The target is a DUF4143 domain-containing protein from Bacillota.

Target sequence: MIQALSEDPVIESLNIRERTVLKRWILSEIQGRMLEDIVLLETMMRWPGPGKEVFVLQFALGEFDMVIFDPEKLECEVFEIKHSQVRTREQARHLLDPENRRKTEFRYGPITRKTVLYRGETCEEDGIRYQNVEEYLMQAG

Starting binder sequence: RKSLLEYYRRFMEQAERGDPEEFLEAMKRFLKYFARRPNRVLSRLPSGEEREREQVSEIARRLASDVRAAARLIGADPAEVDEILRRFREAQ

Predicted starting complex, target first:
């Protein structure tokens, strides 16, 4: 959808107010996707321990933006990545979904940590680590 | 590590401001520093990591598409965008 809209002249056919709203929405989606890509790529560059795997895990409804699986310990960490400075309940929705947990743990072992990487302050709430993504990206390995 | 995040941040700031000329400059800087990262990751992955290799390849392709999409929304000169993206592909 983002590519189709960006390559389609539909934006020029809208009034100024409509164009502004649509542009902000599409740019926000682009920002989120690029942040996810940067986090994945930088995490893979660090190779978080021997033999660990880094990937996106897709579900029927939603996804974990990043999973770090340790096949030696048979355990994993799961992440959501948000381009937002503000915490919201929706950000952790997929991390807290019991079906997502069941499917993940069946294949990759116990989830040892659930993290939302975002642009706000690092804290922990309700079993979710909310971690500043810039601090994450600047840390050694 | 500092430079990729800084160039991403600058790129997004210029996309939000909507100035085509400043956006093109931020775009060039971001893509210049990003150009070799996917291949660097691929060279470091152990053999047999097919899922990770697919993801890295997809990231590289998706980056050019996302930057072009942002440039269109900003109204940046398509000829300059195409030239920047051509250089990005050559640098990889």
């Amino acid at each position: 959808m983002i590519q189709a809209l960006s390559e389609d002249p539909v934006i020029e056919s809208l009034n100024i107010r409509e164009r502004t709203v649509l542009k902000r929405w599409i740019l926000s989606e682009i920002q989120g996707r690029m942040l996810e890509d940067i986090v994945l790529l930088e995490t893979m560059m660090r190779w978080p321990g021997p033999g660990k795997e880094v990937f996106v895990l897709q579900f029927a409804l939603g996804e974990f933006d990043m999973v770090i699986f340790d096949p030696e310990k048979l355990e994993c960490e799961v992440f959501e990545i948000k381009h937002s400075q503000v915490r919201t309940r929706e950000q952790a929705r997929h991390l807290l979904d019991p079906e997502n947990r069941r499917k993940t743990e069946f294949r990759y072992g116990p989830i040892t940590r659930k993290t939302v990487l975002y642009r706000g302050e690092t804290c922990e709430e309700d079993g979710i680590r909310y971690q500043n993504v810039e601090e994450y990206l600047m840390q050694a390995g | 590590r500092k430079s990729l995040l800084e160039y991403y941040r600058r790129f997004m700031e210029q996309a939000e401001r909507g100035d085509p000329e400043e956006f093109l400059e931020a775009m060039k800087r971001f893509l210049k520093y990003f150009a070799r990262r996917p291949n660097r990751v691929l060279s470091r992955l152990p053999s047999g990591e097919e899922r990770e290799r697919e993801q890295v390849s997809e990231i590289a392709r998706r980056l050019a598409s996302d930057v072009r999409a942002a440039a269109r929304l900003i109204g940046a000169d398509p000829a300059e965008v195409d030239e920047i993206l051509r250089r990005f592909r050559e640098a990889q």

All structures and outcomes here come from computational prediction and may not reflect real binding.

The first candidate changes binder Pro46 to Trp, Arg51 to Met, Val67 to Tyr and Leu73 to Lys. Pro46 has no stable partner, Arg51 pairs with target Glu53, Val67 grazes target Met34, and Leu73 rests on target Lys23, Ile26 and Leu27. Should the binder carry these edits, its predicted affinity will fall sharply. No reliable pose emerges, perhaps partly because Lys73 brings charge to a largely hydrophobic patch.

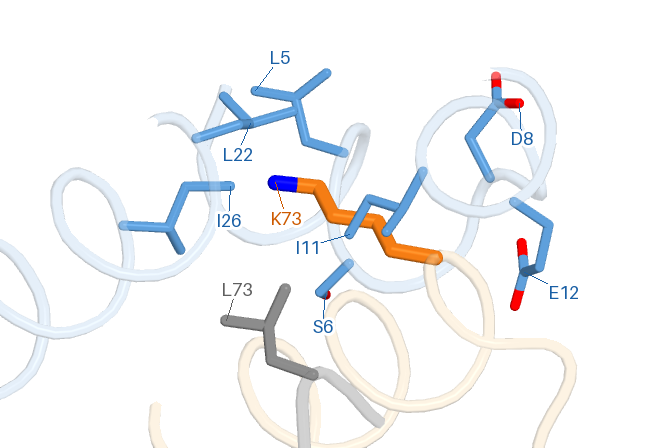
Leu73 to Lys overlaid on the earlier pose near target Leu22 and Ile26, with the old side chain gray, the new orange and target residues blue. Throughout, dashed lines are the polar contacts of just the one model drawn; some don't hold up in repeat predictions, and the text doesn't count them.

Next come Leu4 to Asn, Phe30 to Arg, Phe34 to Trp and Val67 to Thr. The old residues cover target Met34, Ile38, Leu41 and Glu42. Owing to these edits, the modelled complex weakens greatly. Its arrangement is uncertain; polar replacements probably suit this greasy surface poorly.

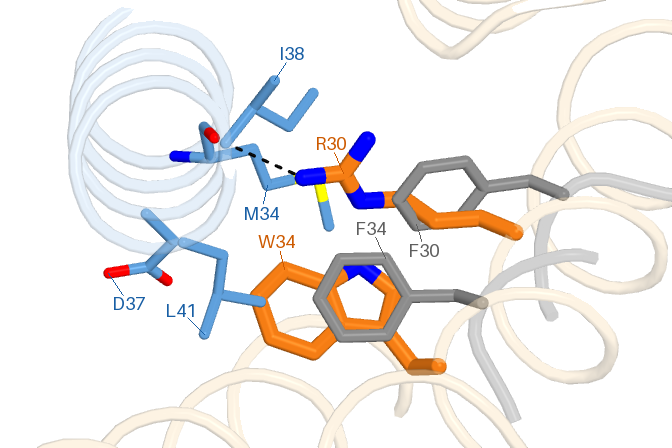
Phe34 to Trp and Phe30 to Arg beside target Met34, Ile38 and Leu41.

Phe11 to Trp, Ile59 to Glu and Ala69 to Ile alter residues touching, respectively, target Met34, target Asp37 and Leu40, and, faintly, target Ser6 and Ile30. This variant is annotated as strongly affinity-lowering in the prediction. Trp11 keeps its partner and Ile69 reaches target Leu5, Ser6 and Ile26, but the binder shifts and Glu59 loses the isoleucine's contacts, plausibly repelled by target Asp37.

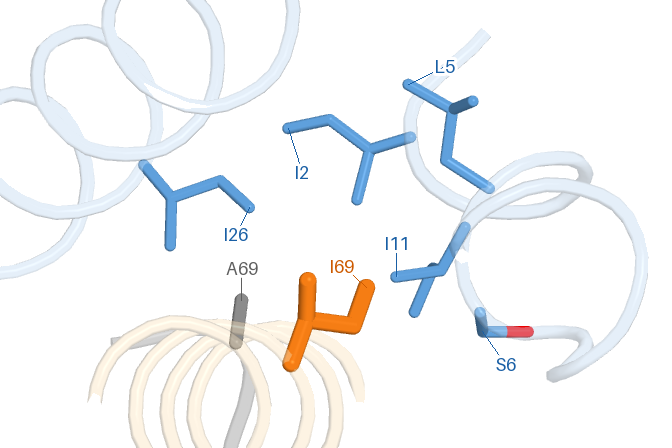
Ala69 to Ile near target Leu5, Ser6 and Ile26, with the old binder overlaid on the new pose.

Another candidate combines Arg1 to Gln, Phe30 to Trp and Leu45 to Phe. Arg1 lies near target Arg46, Phe30 covers target Met34 and Ile38, and Leu45 has no lasting contact. With these edits, predicted affinity will drop steeply. Trp30 retains its partners and Phe45 finds target Met44, but the pose moves and binder Arg37 loses its salt bridge to target Glu42. The larger rings may force that movement.

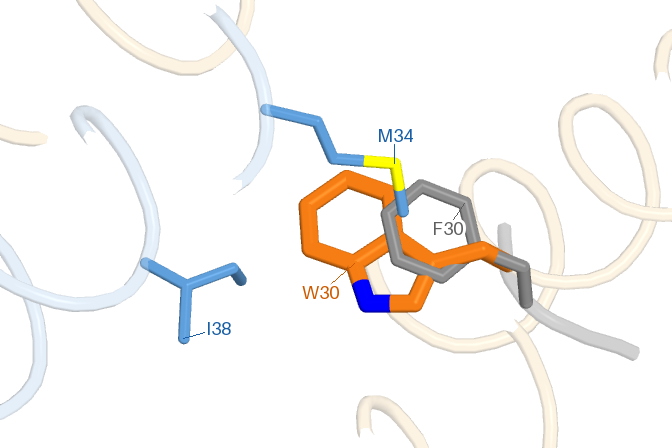
Phe30 to Trp beside target Met34 and Ile38.

Glu52 to Val, Arg62 to Tyr and Asp66 to Glu follow. Glu52 lies against target Glu53, while Arg62 and Asp66 form salt bridges to target Asp37 and Arg33, respectively. Owing to these edits, the computed complex weakens severely. No pose is dependable. Losing the positive charge at 62 may leave Glu66 uncompensated near target Asp37.

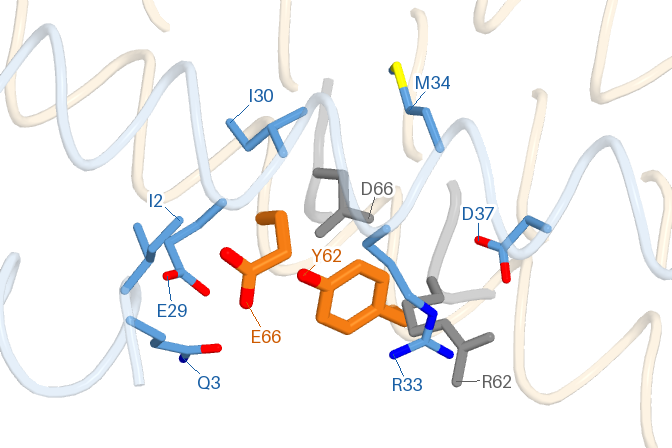
Asp66 to Glu and Arg62 to Tyr near target Arg33 and Asp37.

The next edits are Tyr8 to Leu, Met12 to Asn, Val56 to Gly and Asp66 to Leu. Tyr8 hydrogen-bonds to the backbone of target Gln31, Met12 touches that residue, Val56 meets target Leu41, and Asp66 pairs with target Arg33. The variant is annotated as greatly lowering predicted affinity. The binder finds no clear placement; leucine cannot supply Tyr8's hydrogen bond, and glycine may destabilize its helix.

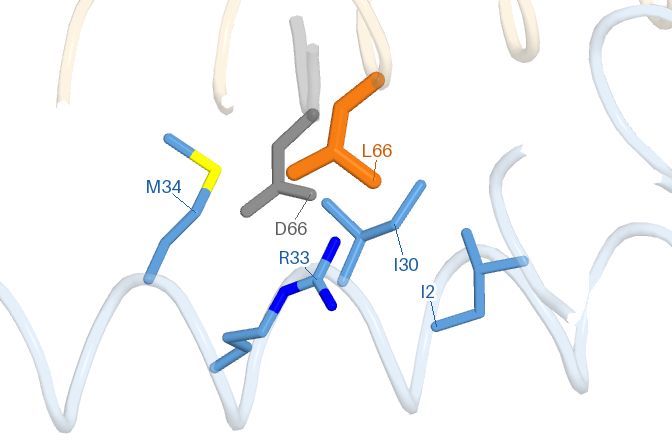
Asp66 to Leu overlaid on the earlier pose near target Ile30, Arg33 and Met34.

Arg9 to Lys and Arg51 to Lys change the salt-bridge partners of target Glu134 and Glu53. Should the binder carry both, its expected affinity will hold steady. Lys9 keeps its bridge while Lys51 disengages, suggesting that position 51 contributes little. The starting design remains the running best.

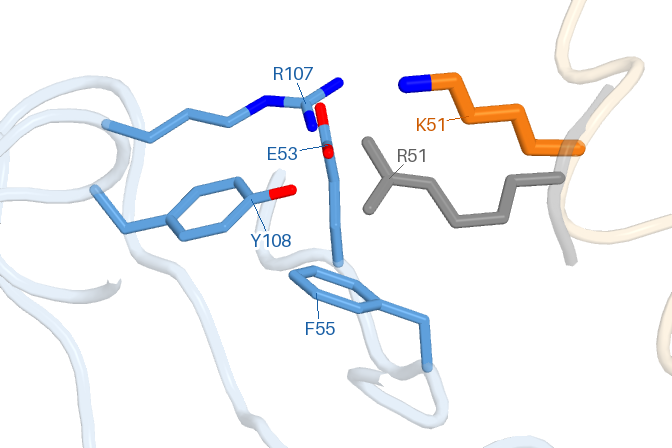
Arg51 to Lys near target Glu53, Phe55 and Arg107.

Phe30 to Met, Leu45 to Tyr, Arg62 to Ile and Asp66 to Asn come together. Leu45 is unengaged, Phe30 covers target Met34 and Ile38, and the other two bridge to target Asp37 and Arg33. Owing to these edits, the predicted complex weakens drastically. No trustworthy pose results, possibly because an aromatic anchor and charge pairing disappear together.

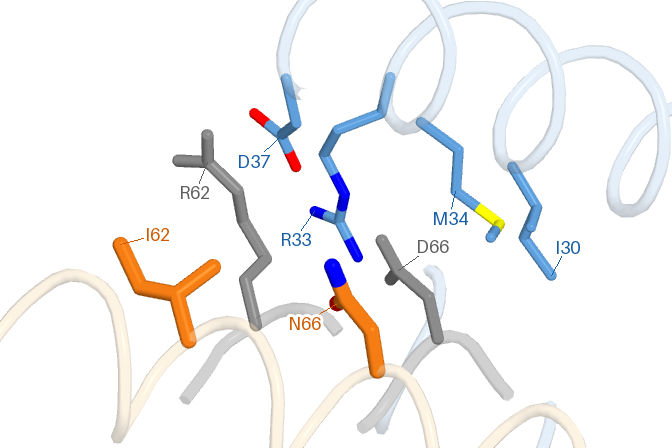
Asp66 to Asn and Arg62 to Ile overlaid on the earlier pose near target Arg33 and Asp37.

Tyr8 to His is now paired with Asp66 to Asn. Tyr8 contacts target Gln31, Leu35 and Ile38; Asp66 sits between target Arg33 and Asp37. This variant is annotated as affinity-enhancing in the prediction and becomes the running best. His8 nestles among the tyrosine's partners and target Met34, which Asn66 also touches. Relieving repulsion from target Asp37 may outweigh the lost salt bridge, though neither edit is isolated.

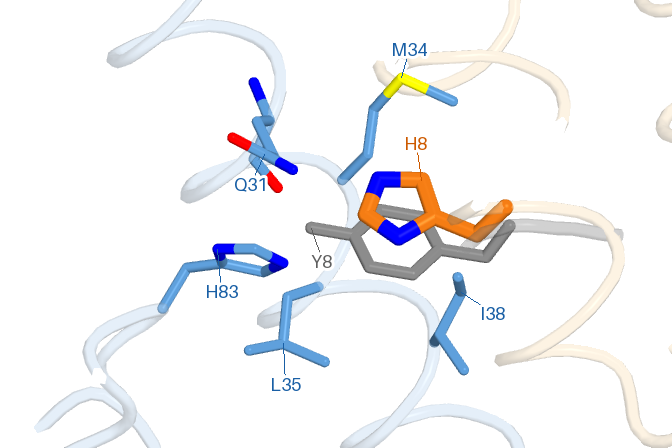
Tyr8 to His among target Gln31, Met34, Leu35 and Ile38.

The following candidate makes Met12 to Ile, Asn66 to Gln and Ala69 to Glu. Met12 touches target Leu27 and Gln31, Asn66 meets target Met34, and Ala69 skims target Ile2, Ser6 and Ile30. Should the binder carry these edits, its predicted affinity will fall. Gln66 adds target Arg33, but Ile12 loses target Leu27 and Glu69 sets a charge against target Ile30, both plausible costs.

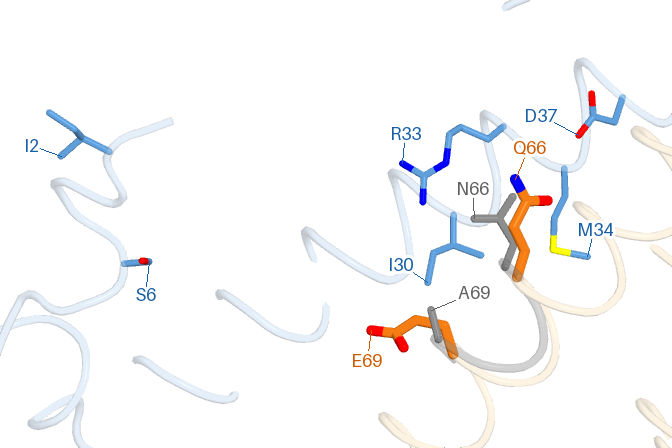
Asn66 to Gln and Ala69 to Glu near target Ile30, Arg33 and Met34.

Next are Met12 to Phe, Ala15 to Val, Arg62 to Glu and Leu73 to Tyr. Met12, Leu73 and, lightly, Ala15 share target Leu27, while Arg62 pairs with target Asp37. Owing to these edits, the modelled complex weakens. Val15 settles against target Leu27, but both new rings lose it. Glu62 bridges to target Arg33 yet sits near target Asp37, a likely repulsion.

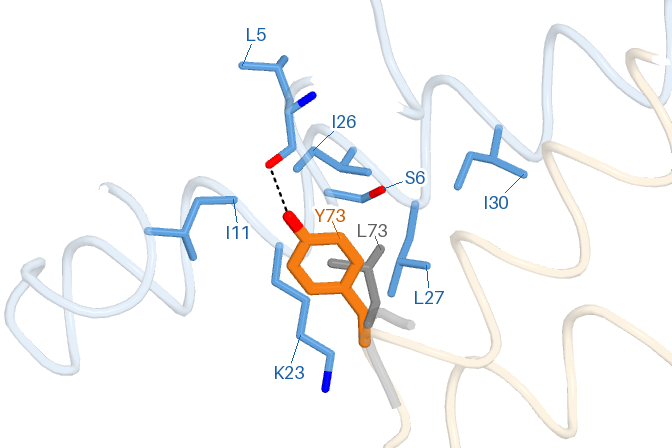
Leu73 to Tyr near target Ser6, Lys23, Ile26 and Leu27.

Phe30 to Leu, Arg44 to Lys, Ala70 to Glu and Ile74 to Phe form another candidate. Phe30 covers target Met34 and Ile38, Arg44 hydrogen-bonds to the backbone of target Met45, Ala70 brushes target Leu27 and Ile30, and Ile74 has no regular partner. The variant is annotated as sharply lowering computed affinity. Its pose is unresolved; losing the ring at 30 or crowding Glu70 against hydrophobic residues could be responsible.

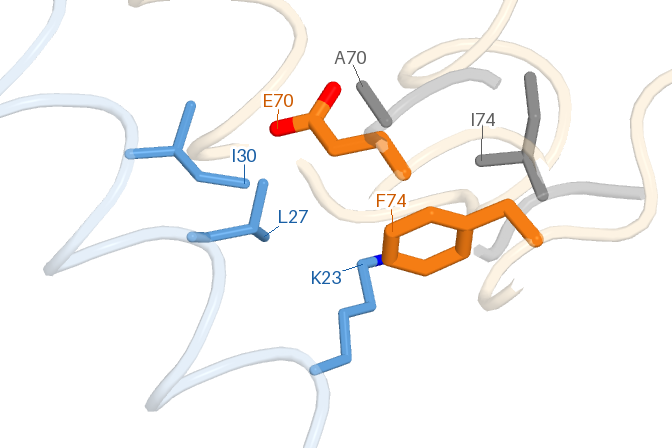
Ala70 to Glu and Ile74 to Phe near target Lys23, Leu27 and Ile30.

Leu4 to Phe, Pro38 to Val and Leu73 to Met follow. Leu4 touches target Ile38, Pro38 meets target Leu41, and Leu73 spans target Ser6, Lys23, Ile26 and Leu27. Should the binder carry these edits, its predicted affinity will rise, making this the running best. Phe4 extends to target Leu41 and Glu42, Val38 keeps its partner, and Met73 retains target Lys23 and Ile26. Wider coverage by Phe4 and a steadier helix without proline may both help.

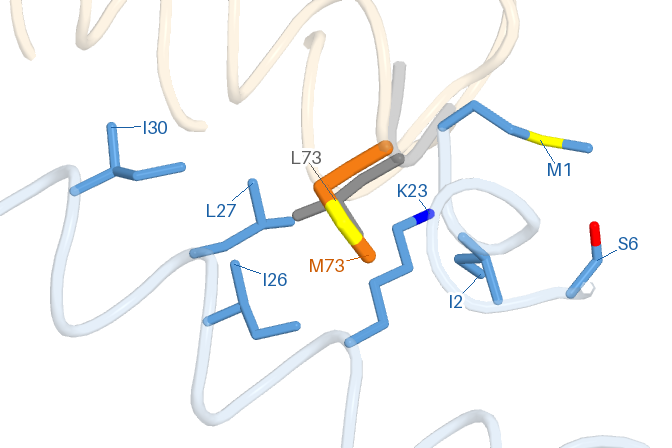
Leu73 to Met near target Lys23 and Ile26.

Ile59 to Phe joins Arg62 to Gly. Ile59 lies across target Asp37, Leu40 and Leu41, and Arg62 bridges to target Glu36 and Asp37. Owing to this pair, the predicted complex weakens. Phe59 misses target Leu41 and Gly62 contacts nothing consistently, so lost charge pairing is a likely contributor.

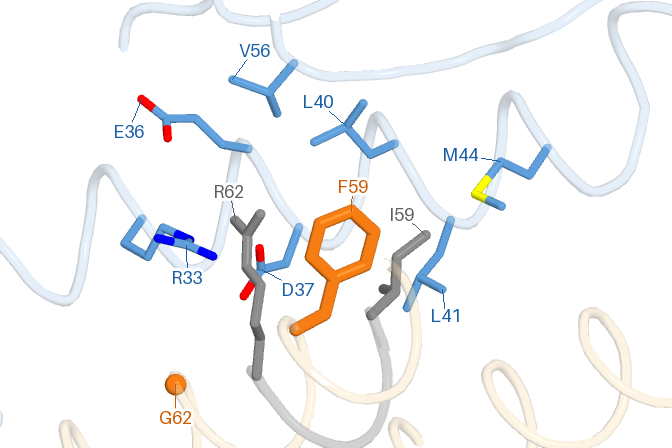
Ile59 to Phe and Arg62 to Gly near target Glu36, Asp37, Leu40 and Leu41.

Val38 to Met, Arg44 to Lys and Ala69 to Leu alter residues touching target Leu41, Met45 and, marginally, Ile30. This variant is annotated as affinity-preserving in the prediction and is not carried forward. Met38 and Lys44 keep those partners, while Leu69 spreads over target Ile2, Ser6, Ile26 and Ile30. The contacts do not explain why this brings no gain.

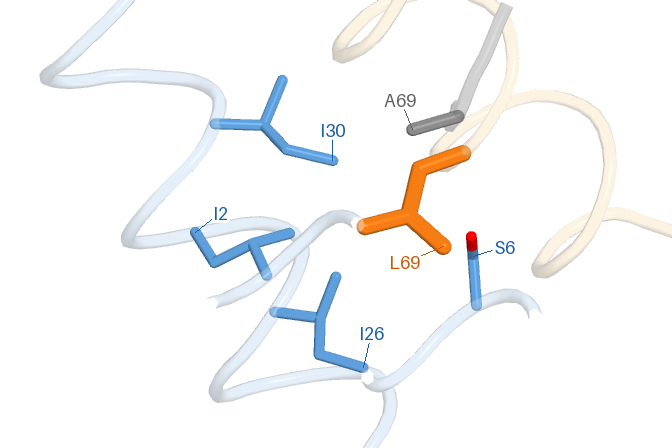
Ala69 to Leu among target Ile2, Ser6, Ile26 and Ile30.

Another candidate makes Glu22 to Pro, Arg44 to Lys, Glu52 to Lys and Gln55 to Arg. Glu22 has no target partner, Arg44 touches target Met45, and Glu52 and Gln55 meet target Met44, with Gln55 also bonding to the backbone of target Val54. Should the binder carry these edits, its expected affinity will rise, giving a new running best. Pro22 stays unengaged, Lys44 adds target Pro48, and Arg55 lies along target Met44 and Phe55. Binder Lys52 hydrogen-bonds to the backbone of target Trp47, Gly49 and Lys52. An amine can donate to backbone carbonyls where glutamate cannot, which may explain part of the gain.

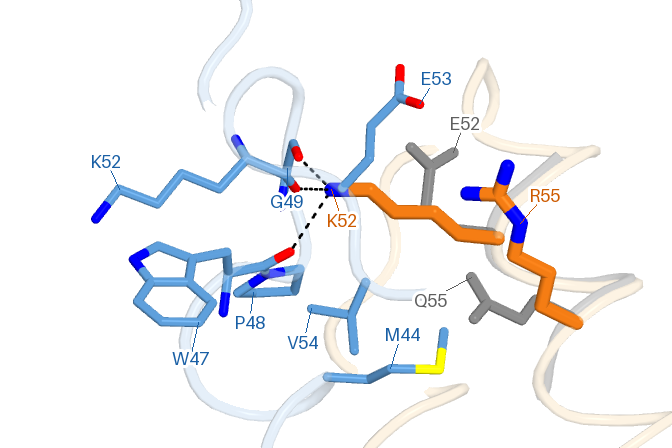
Glu52 to Lys and Gln55 to Arg near target Met44, Trp47, Gly49 and Lys52.

The best design overall is predicted to bind far better than the start. It carries Phe4, His8, Pro22, Val38, Lys44, Lys52, Arg55, Asn66 and Met73.

Final binder sequence: RKSFLEYHRRFMEQAERGDPEPFLEAMKRFLKYFARRVNRVLSKLPSGEERKRERVSEIARRLASNVRAAARMIGADPAEVDEILRRFREAQ

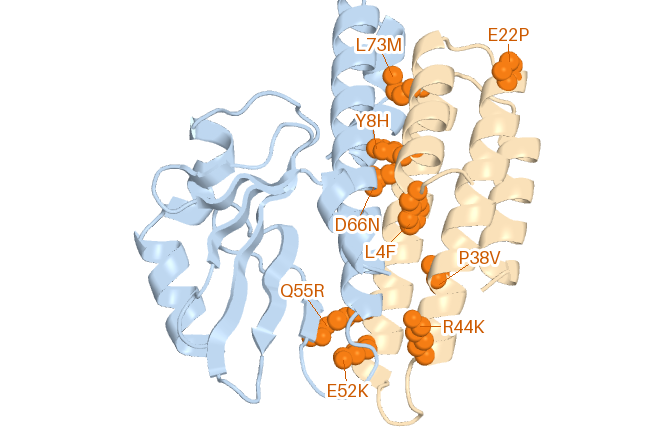
The final complex, with the target pale blue, the binder pale orange and side chains that differ from the start as orange spheres.

The predictions favor a hydrophobic cover over target Met34, Ile38 and Leu41, supplied by binder Phe4, Phe11, Phe30, Phe34 and Ile59, with histidine at 8 by target Gln31. Binder Met12, Ala70 and Met73 extend nonpolar contact toward target Ile26, Leu27 and Ile30. Positive side chains suit binder position 62, facing target Glu36 and Asp37, position 37, facing target Glu42, and position 52, facing the loop backbone around target Gly49. Neutral asparagine suits position 66.

Because edits come in groups, individual effects remain inferences. Still, the predictions argue against replacing binder Phe30 or Arg62, placing glutamate near target Asp37, putting charge at binder positions 69, 70 or 73, and introducing glycine into the contact helices.